The starting design was an antibody Fv set against a catechol 2,3-dioxygenase-like lactoylglutathione lyase family enzyme from Actinomycetes, possibly just one domain of it.

Target: MTPGILGLSHVSLSVRDCDAAKRFWVEVLGFEVFSEEPTHCFLFDRAVGLAVIISDHDRTVSGTFDEHNVGLDHLAYAVPSVEALLSWQQRLATLGVPHSPIVETDAGHHLNLRAPDELAIELYVMKPEFAAILGLADDAVPVAATHG

Starting design: VH: EVQLQQSGPELVQPGASVKISCKTSGYTFTDYAMHWVKQSHGKSLEWIGGIIPLDDDTSYKQSFKDKATLTVDKSSSTAYMELNSLTSEDSAVYYCATNPFDYWGQGTLVTVSA VL: DILLTQSPAILSVSPGERVSFSCRASQSISEFLHWFQQRINGSPRLLIEYASSLASGIPSRFSGSGSGTDFTLTINSVESEDIADYYCQQQSYMTATFGSGTKLEIK

Structure prediction before any mutation:
């Protein structure tokens, strides 16, 4: 029997410019600043209980994100509905954030964007039929809205 | 029909400033960020900066931070770019474009004479 | 920080020929690459967005492909109205980078 895990607590990101990264996560994705230093920033989304911790490691971070390197391919956030996803798409256009079209797959609807340093982010709506395949509840809405 | 109408050509002396306007119509001005692009004669396009009309937030390419100032007037659906301390290197055509660069103004020629 | 390298600088073809324009990014940009046409004395015009999506009003003879670092714009049968400079472009949050361009000439 494995010990329990409660979920994802935080993601720590190495960035080249803490101020640029903070602006994106706060102004585009709606995170709050919990604490801030010149080279380090703790951001928090109260609605889902997720922290994003940003560091430039005393300005020593170089390069940019590339999903072809071993490691993270992308970070996906669940949103509650296709209507919400369309609202996100409009918000990205308003705020000058490049993004993909909304792509439909058997699993759901996907909207891709890039954070500073080209970090790959997806906004995602799971289809009810795919949720059923995964064994989620009959009355499930998108995973984050149902289990948050 | 979306339109971006820029102000006319400018002939200016070194050291002067110029303010270029970009009047928009055919869409809700605050729904899209606005970009500004420089094209020197016979050269490629160079992004200068952008402004979010909804909240006046701006971003500049590092080389233009002390050269260009971007503003908007929501009541007239007009974006502005001011170029200061002009030199011959600033002689170019300047474009405004809506995010994501799907609509462009006609360009404004700025000529800095000796 | 992202560099876009376009090659060749000049393409010279006959009417009706198929032509391809190359753009290479200095790092992976997934499919966040766009193509623009600029005719002499004209403003840039969006041709292809998100690597392969044809923009509104663009003739079907234009197409785009690629992802990651290597991207291609193709005209499957060149017409005289296609004489122009062609630029690739990458966008990030409130920033953009253009390639140096490829001039298309018709023999």

Residues are numbered sequentially along each chain, not by an antibody scheme. The heavy chain sat on a target helix, with heavy Asp31, Tyr32, Ile52 and Leu54 meeting the stretch from Gln90 to Leu95. Light Phe32 lay across the target's Pro98, His99 and Asn112–Arg114 strand, while light Tyr93 rested on its Phe24, Val28 and Val97. All structures and binding changes here were computed, and none was checked by experiment.

## Mutant 1

Heavy Asn99Val/light Phe32Trp/light Ser92Tyr was predicted to be very harmful. Heavy Asn99 had hydrogen-bonded to the target's Ala93 backbone, and light Ser92 to its Glu118. The mutant had no reliable pose, and no single mutation could be blamed.

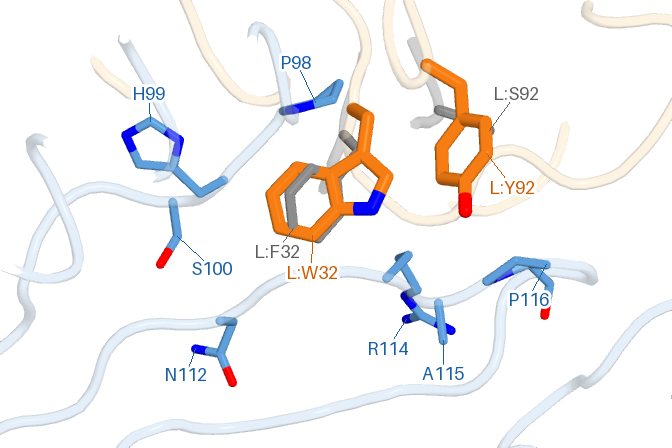
Light Phe32Trp/Ser92Tyr near target Pro98, His99 and Arg114, with old side chains gray, new ones orange and target residues blue. Each close-up shows one of several predicted models, with close polar atoms joined by dashes; the discussion ignores those that don't recur across predictions.

## Mutant 2

Heavy Asp31Pro made predicted binding much weaker, and the pose became uncertain. The aspartate's backbone had hydrogen-bonded to target Gln90 and Thr94. Proline lacks an amide hydrogen and restricts the backbone, which probably disturbed that arrangement.

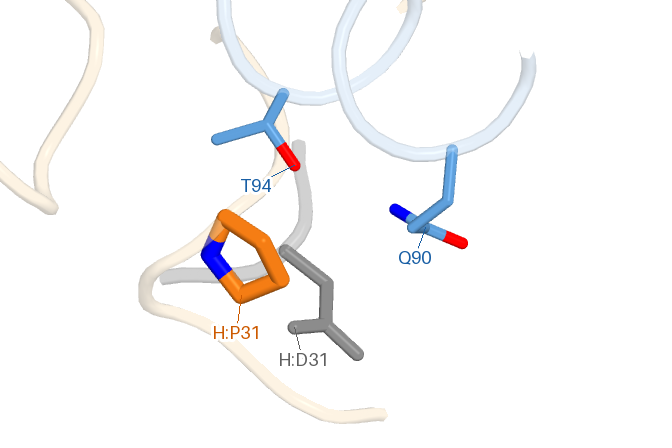
Heavy Asp31Pro, laid onto the earlier pose, with target Gln90 and Thr94.

## Mutant 3

Heavy Pro100Phe/light Gln27Glu/light Phe32Trp was predicted to stabilize the complex and became the working design. Heavy Phe100 reached target His99, where proline had made no lasting contact. Light Glu27 traded a hydrogen bond to target Thr64 for a salt bridge to Arg16, and light Trp32 covered the same patch with a larger ring. Heavy Asp57 also gained a salt bridge to target Arg23, while heavy Ala33 lost a backbone hydrogen bond. Added packing and charge pairing may both have contributed.

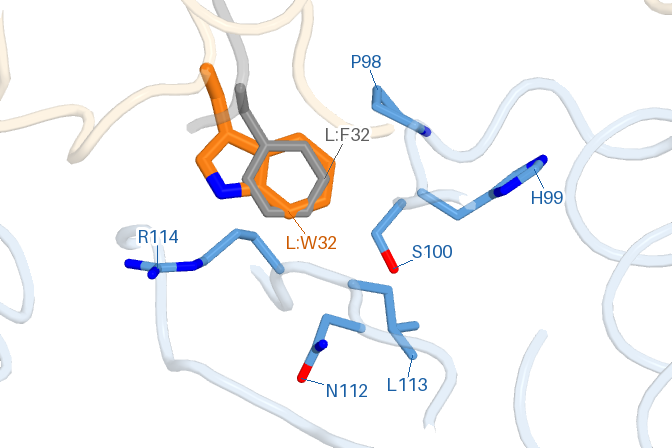
Light Phe32Trp with target Pro98, His99 and Asn112–Arg114.

## Mutant 4

Light Tyr93Ile was predicted to destabilize the complex severely. Tyrosine had touched target Arg23, Phe24, Val28 and Val97. Isoleucine met Pro116 but lost Arg23 and Val28, and heavy Asp57's salt bridge disappeared. A short, branched side chain apparently could not span this site.

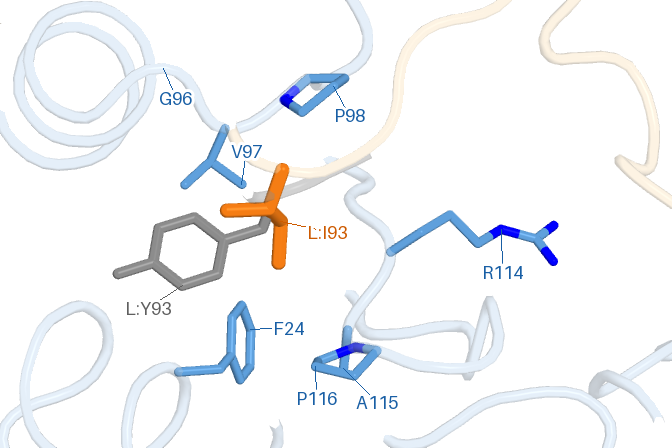
Light Tyr93Ile with target Phe24, Val97 and Pro116.

## Mutant 5

Light Ser30Gly was predicted to be harmless but no improvement, so it was not kept. Serine's hydrogen bonds to target Glu67 and Arg114 vanished, while light Gln90 gained one to target Glu118. The hydroxyl seemed dispensable.

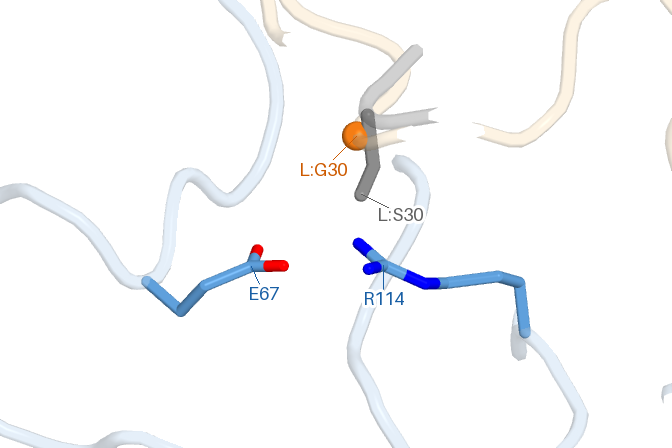
Light Ser30Gly with target Glu67 and Arg114.

## Mutant 6

With heavy Asp57Ala/light Glu27Tyr/light Tyr93Phe, predicted binding was weaker. The salt bridges to target Arg23 and Arg16 both went, and light Tyr27 lay against target Thr64 and Glu118. Light Phe93 preserved tyrosine's packing, so the lost charges were plausible, though unproven, causes.

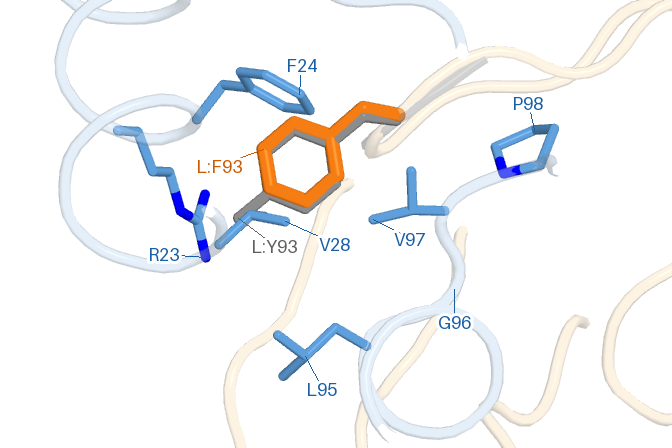
Light Tyr93Phe with target Arg23, Phe24, Val28 and Val97.

## Mutant 7

Light Ser30Ile was predicted to be very harmful. No dependable pose remained. Since glycine had also given up the bonds to target Glu67 and Arg114, the likelier trouble was hydrophobic bulk beside these charged residues.

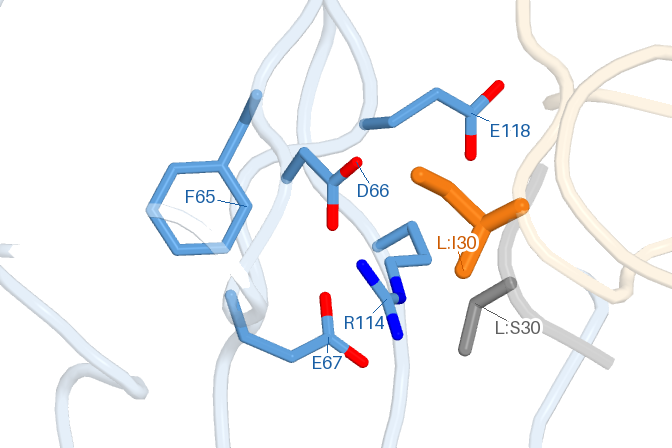
Light Ser30Ile with target Asp66, Glu67 and Arg114.

## Mutant 8

Predicted binding was far weaker after light Ser92Thr. Serine had hydrogen-bonded to target Glu118, which threonine only grazed, and neighboring light Tyr93 lost contact with target Arg23. The extra methyl may have displaced the hydroxyl or shifted the loop.

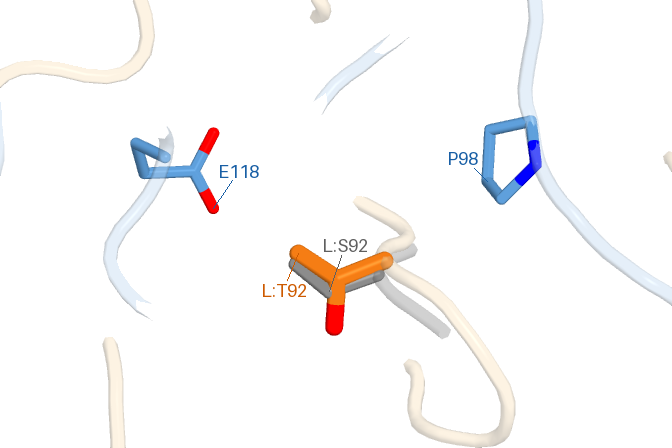
Light Ser92Thr with target Pro98 and Glu118.

## Mutant 9

Heavy Tyr32Thr/heavy Asn99Tyr/light Gln90Met was predicted to destabilize the complex. Heavy Tyr99 replaced the bond to target Ala93 with bonds to the Gly96 and Val97 backbone, and lay against Pro98. However, heavy Thr32 gave up tyrosine's packing on target Ala93, and light Met90, like glutamine, only brushed target Glu118. The new contacts apparently did not offset the losses.

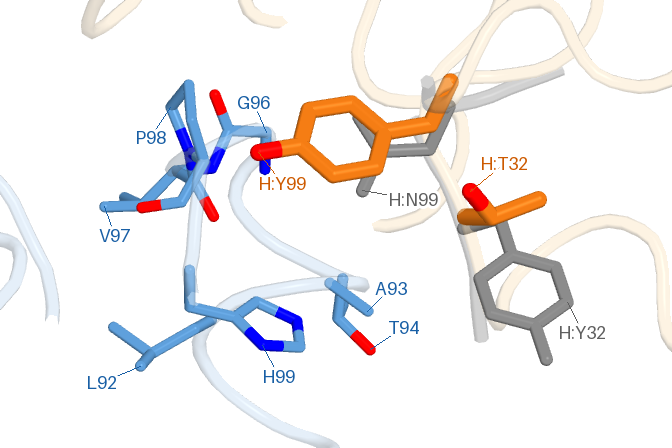
Heavy Asn99Tyr/Tyr32Thr with target Ala93, Gly96, Val97 and Pro98.

## Mutant 10

Light Tyr50Arg was predicted to be harmful. Tyrosine had hydrogen-bonded to the target's His99 backbone and lain along His99–Pro101. Arginine made no lasting contact and the binder adopted a different pose, suggesting that the ring had helped position it.

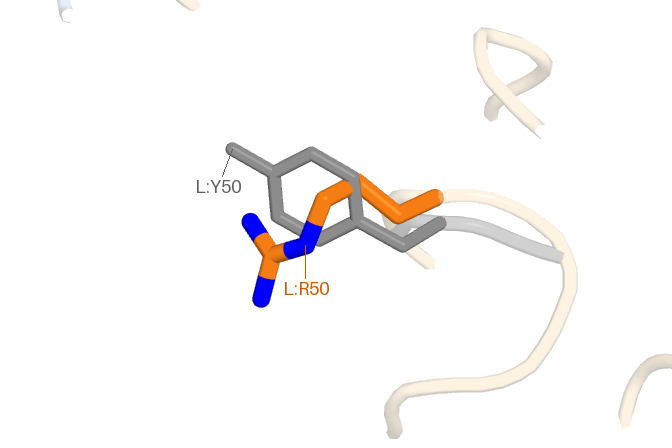
Light Tyr50Arg, with the old binder laid onto the new pose and no target residue near enough to draw.

## Mutant 11

Heavy Tyr32Leu/light Ser30Asn/light Tyr93Gln left predicted binding much weaker. It removed the rings resting on target Ala93 and Phe24, and enlarged the residue beside target Glu67. With the pose uncertain, these effects could not be separated.

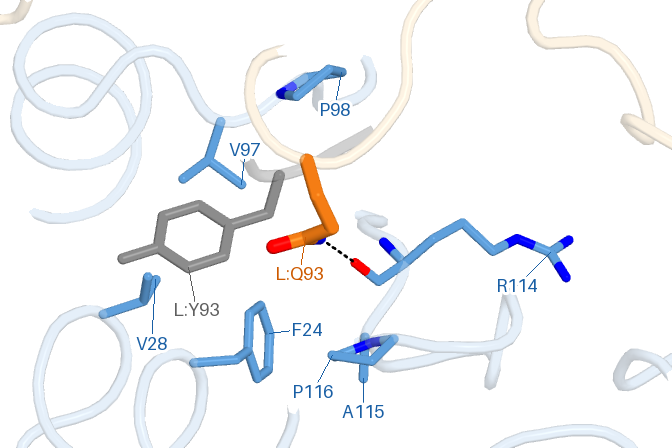
Light Tyr93Gln with target Phe24, Val28 and Val97.

## Mutant 12

Heavy Asp31Thr/heavy Ala33Met/light Tyr50Asp was predicted to destabilize the complex greatly, and no trustworthy pose emerged. Heavy Asp31 and Ala33 had sat by target Thr94, where methionine may have lacked room. Losing the light Tyr50 ring from target His99 could also have contributed.

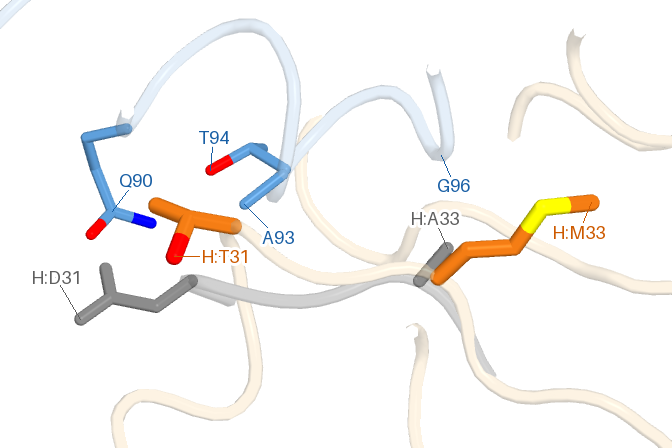
Heavy Asp31Thr/Ala33Met, laid onto the earlier pose, with target Gln90, Ala93, Thr94 and Gly96.

## Mutant 13

Heavy Asp57Glu left predicted binding about the same and was not adopted. Aspartate had paired with target Arg23 but also lay near the like-charged target Glu27. Glutamate engaged neither, so attraction and repulsion may have roughly cancelled.

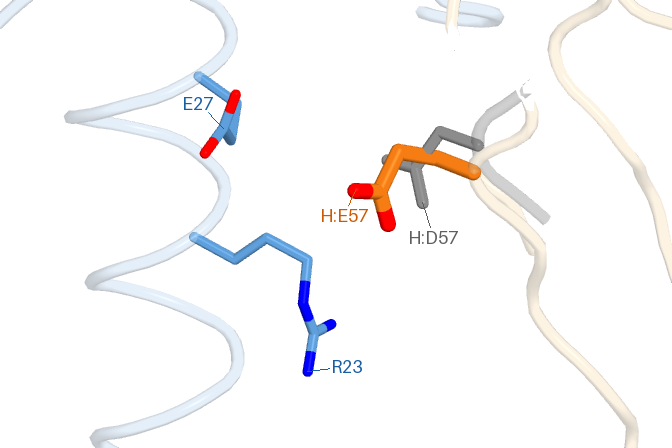
Heavy Asp57Glu with target Arg23 and Glu27.

## Mutant 14

Heavy Tyr32Gly/heavy Leu54Tyr/light Ser30Lys was predicted to be very harmful. The heavy mutations altered residues resting on target Ala93 and Thr94, while lysine introduced a long, positive side chain where serine had bonded to target Arg114. Any of these might explain the lack of a reliable pose.

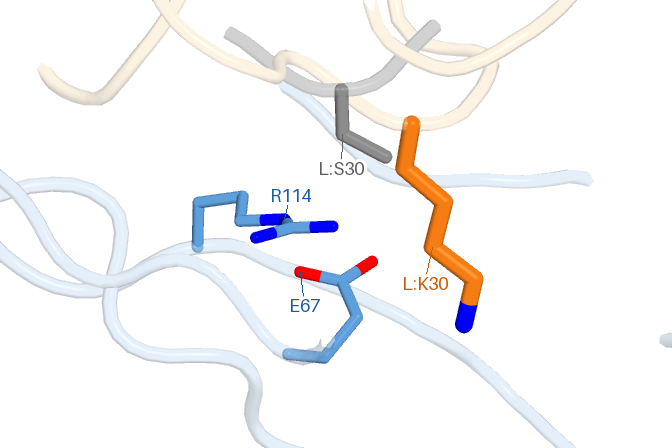
Light Ser30Lys with target Glu67 and Arg114.

## Mutant 15

For heavy Ile52Asn/heavy Asp57Arg/light Trp32Leu, predicted binding was far weaker. The mutations removed a hydrophobic partner of target Leu95, reversed the charge facing target Arg23 and took away the ring on target Pro98. The pose was too uncertain to show which mattered.

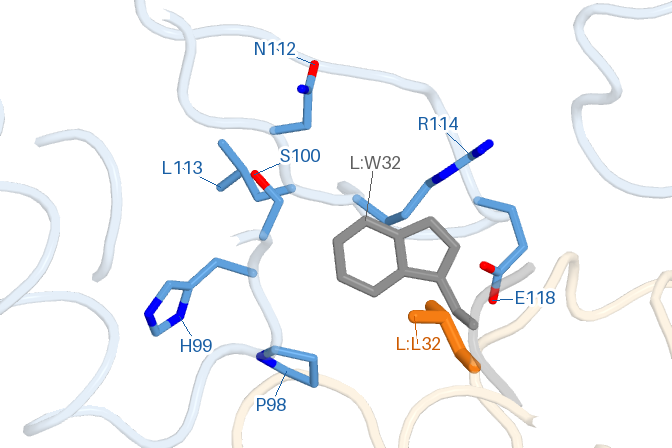
Light Trp32Leu with target Pro98, His99 and Asn112–Arg114.

## Mutant 16

Heavy Asp102Ala was predicted to be helpful and joined the working design. Neither side chain held a target contact, so the effect was presumably indirect, perhaps a resettling of CDR-H3. Heavy Phe100 gained packing on target Gly96, light Gln90 bonded to target Glu118, and light Tyr93 bonded to target Glu27. Heavy Asn99 lost its bond to target Ala93, and light Tyr50 its packing on target His99.

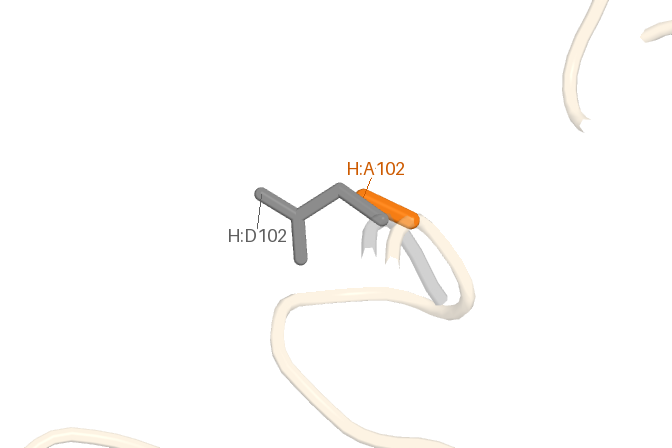
Heavy Asp102Ala, with no target residue near enough to draw.

## Mutant 17

Heavy Ser59Asp was predicted to be harmless, with no clear gain, and was left out. Serine had only skimmed target Arg23, whereas aspartate formed a salt bridge with it. Hydrogen bonds from the heavy Thr58 backbone to target Arg23 and from light Ser28 to target Asp66 were lost, possibly cancelling the benefit.

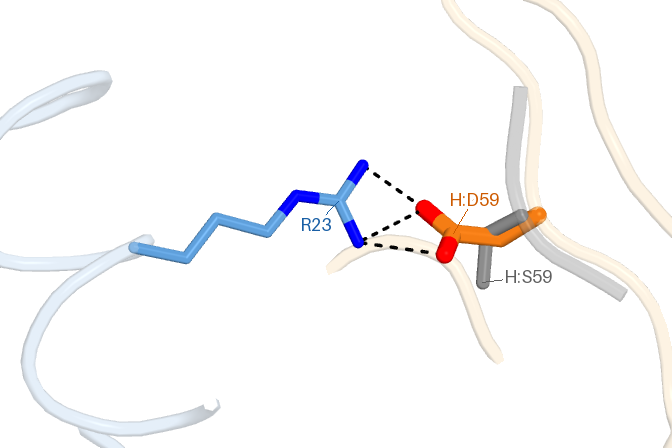
Heavy Ser59Asp with target Arg23.

## What the target favored

The best design was mutant 16, carrying heavy Pro100Phe/Asp102Ala and light Gln27Glu/Phe32Trp. Its predicted binding was much stronger than the starting design's, although the modelled interface was only moderately confident.

Final design: VH: EVQLQQSGPELVQPGASVKISCKTSGYTFTDYAMHWVKQSHGKSLEWIGGIIPLDDDTSYKQSFKDKATLTVDKSSSTAYMELNSLTSEDSAVYYCATNFFAYWGQGTLVTVSA VL: DILLTQSPAILSVSPGERVSFSCRASESISEWLHWFQQRINGSPRLLIEYASSLASGIPSRFSGSGSGTDFTLTINSVESEDIADYYCQQQSYMTATFGSGTKLEIK

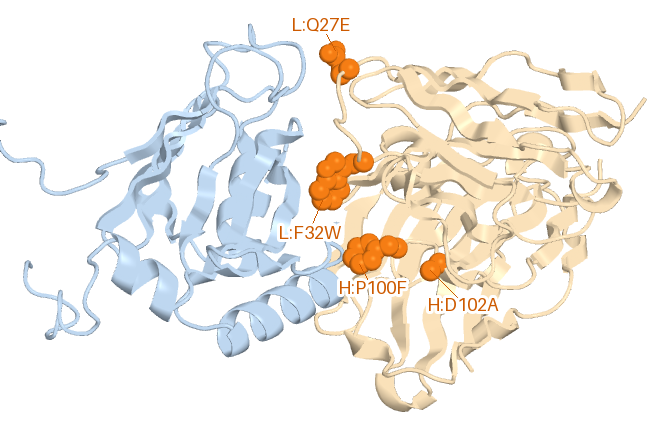
The final complex, target pale blue and binder pale orange, with side chains that differ from the start as orange spheres.

The predictions favored aromatic rings around the target's Gly96–His99 loop: heavy Phe100, light Trp32 and light Tyr50, with light Tyr93 reaching across to target Phe24 and Val28. Evidence was clearest for the two tyrosines, which were each replaced alone. On the target's Gln90–Leu95 helix, the final model retained heavy Asp31's backbone hydrogen bonds and packing by heavy Tyr32, Ile52 and Leu54.

The predictions also favored small side chains near the target's Glu67, Arg114 and Glu118: serine or glycine at light 30, and serine at light 92. Alanine was preferred to aspartate at heavy 102, despite making no contact. Salt bridges seemed less decisive, since losing or adding one to target Arg23 changed little, and light Glu27's bridge to target Arg16 was not among the final contacts. The changes to avoid, by these predictions, were proline at heavy 31, bulk at light 30, even slight branching at light 92, and loss of the rings at light 50 and 93.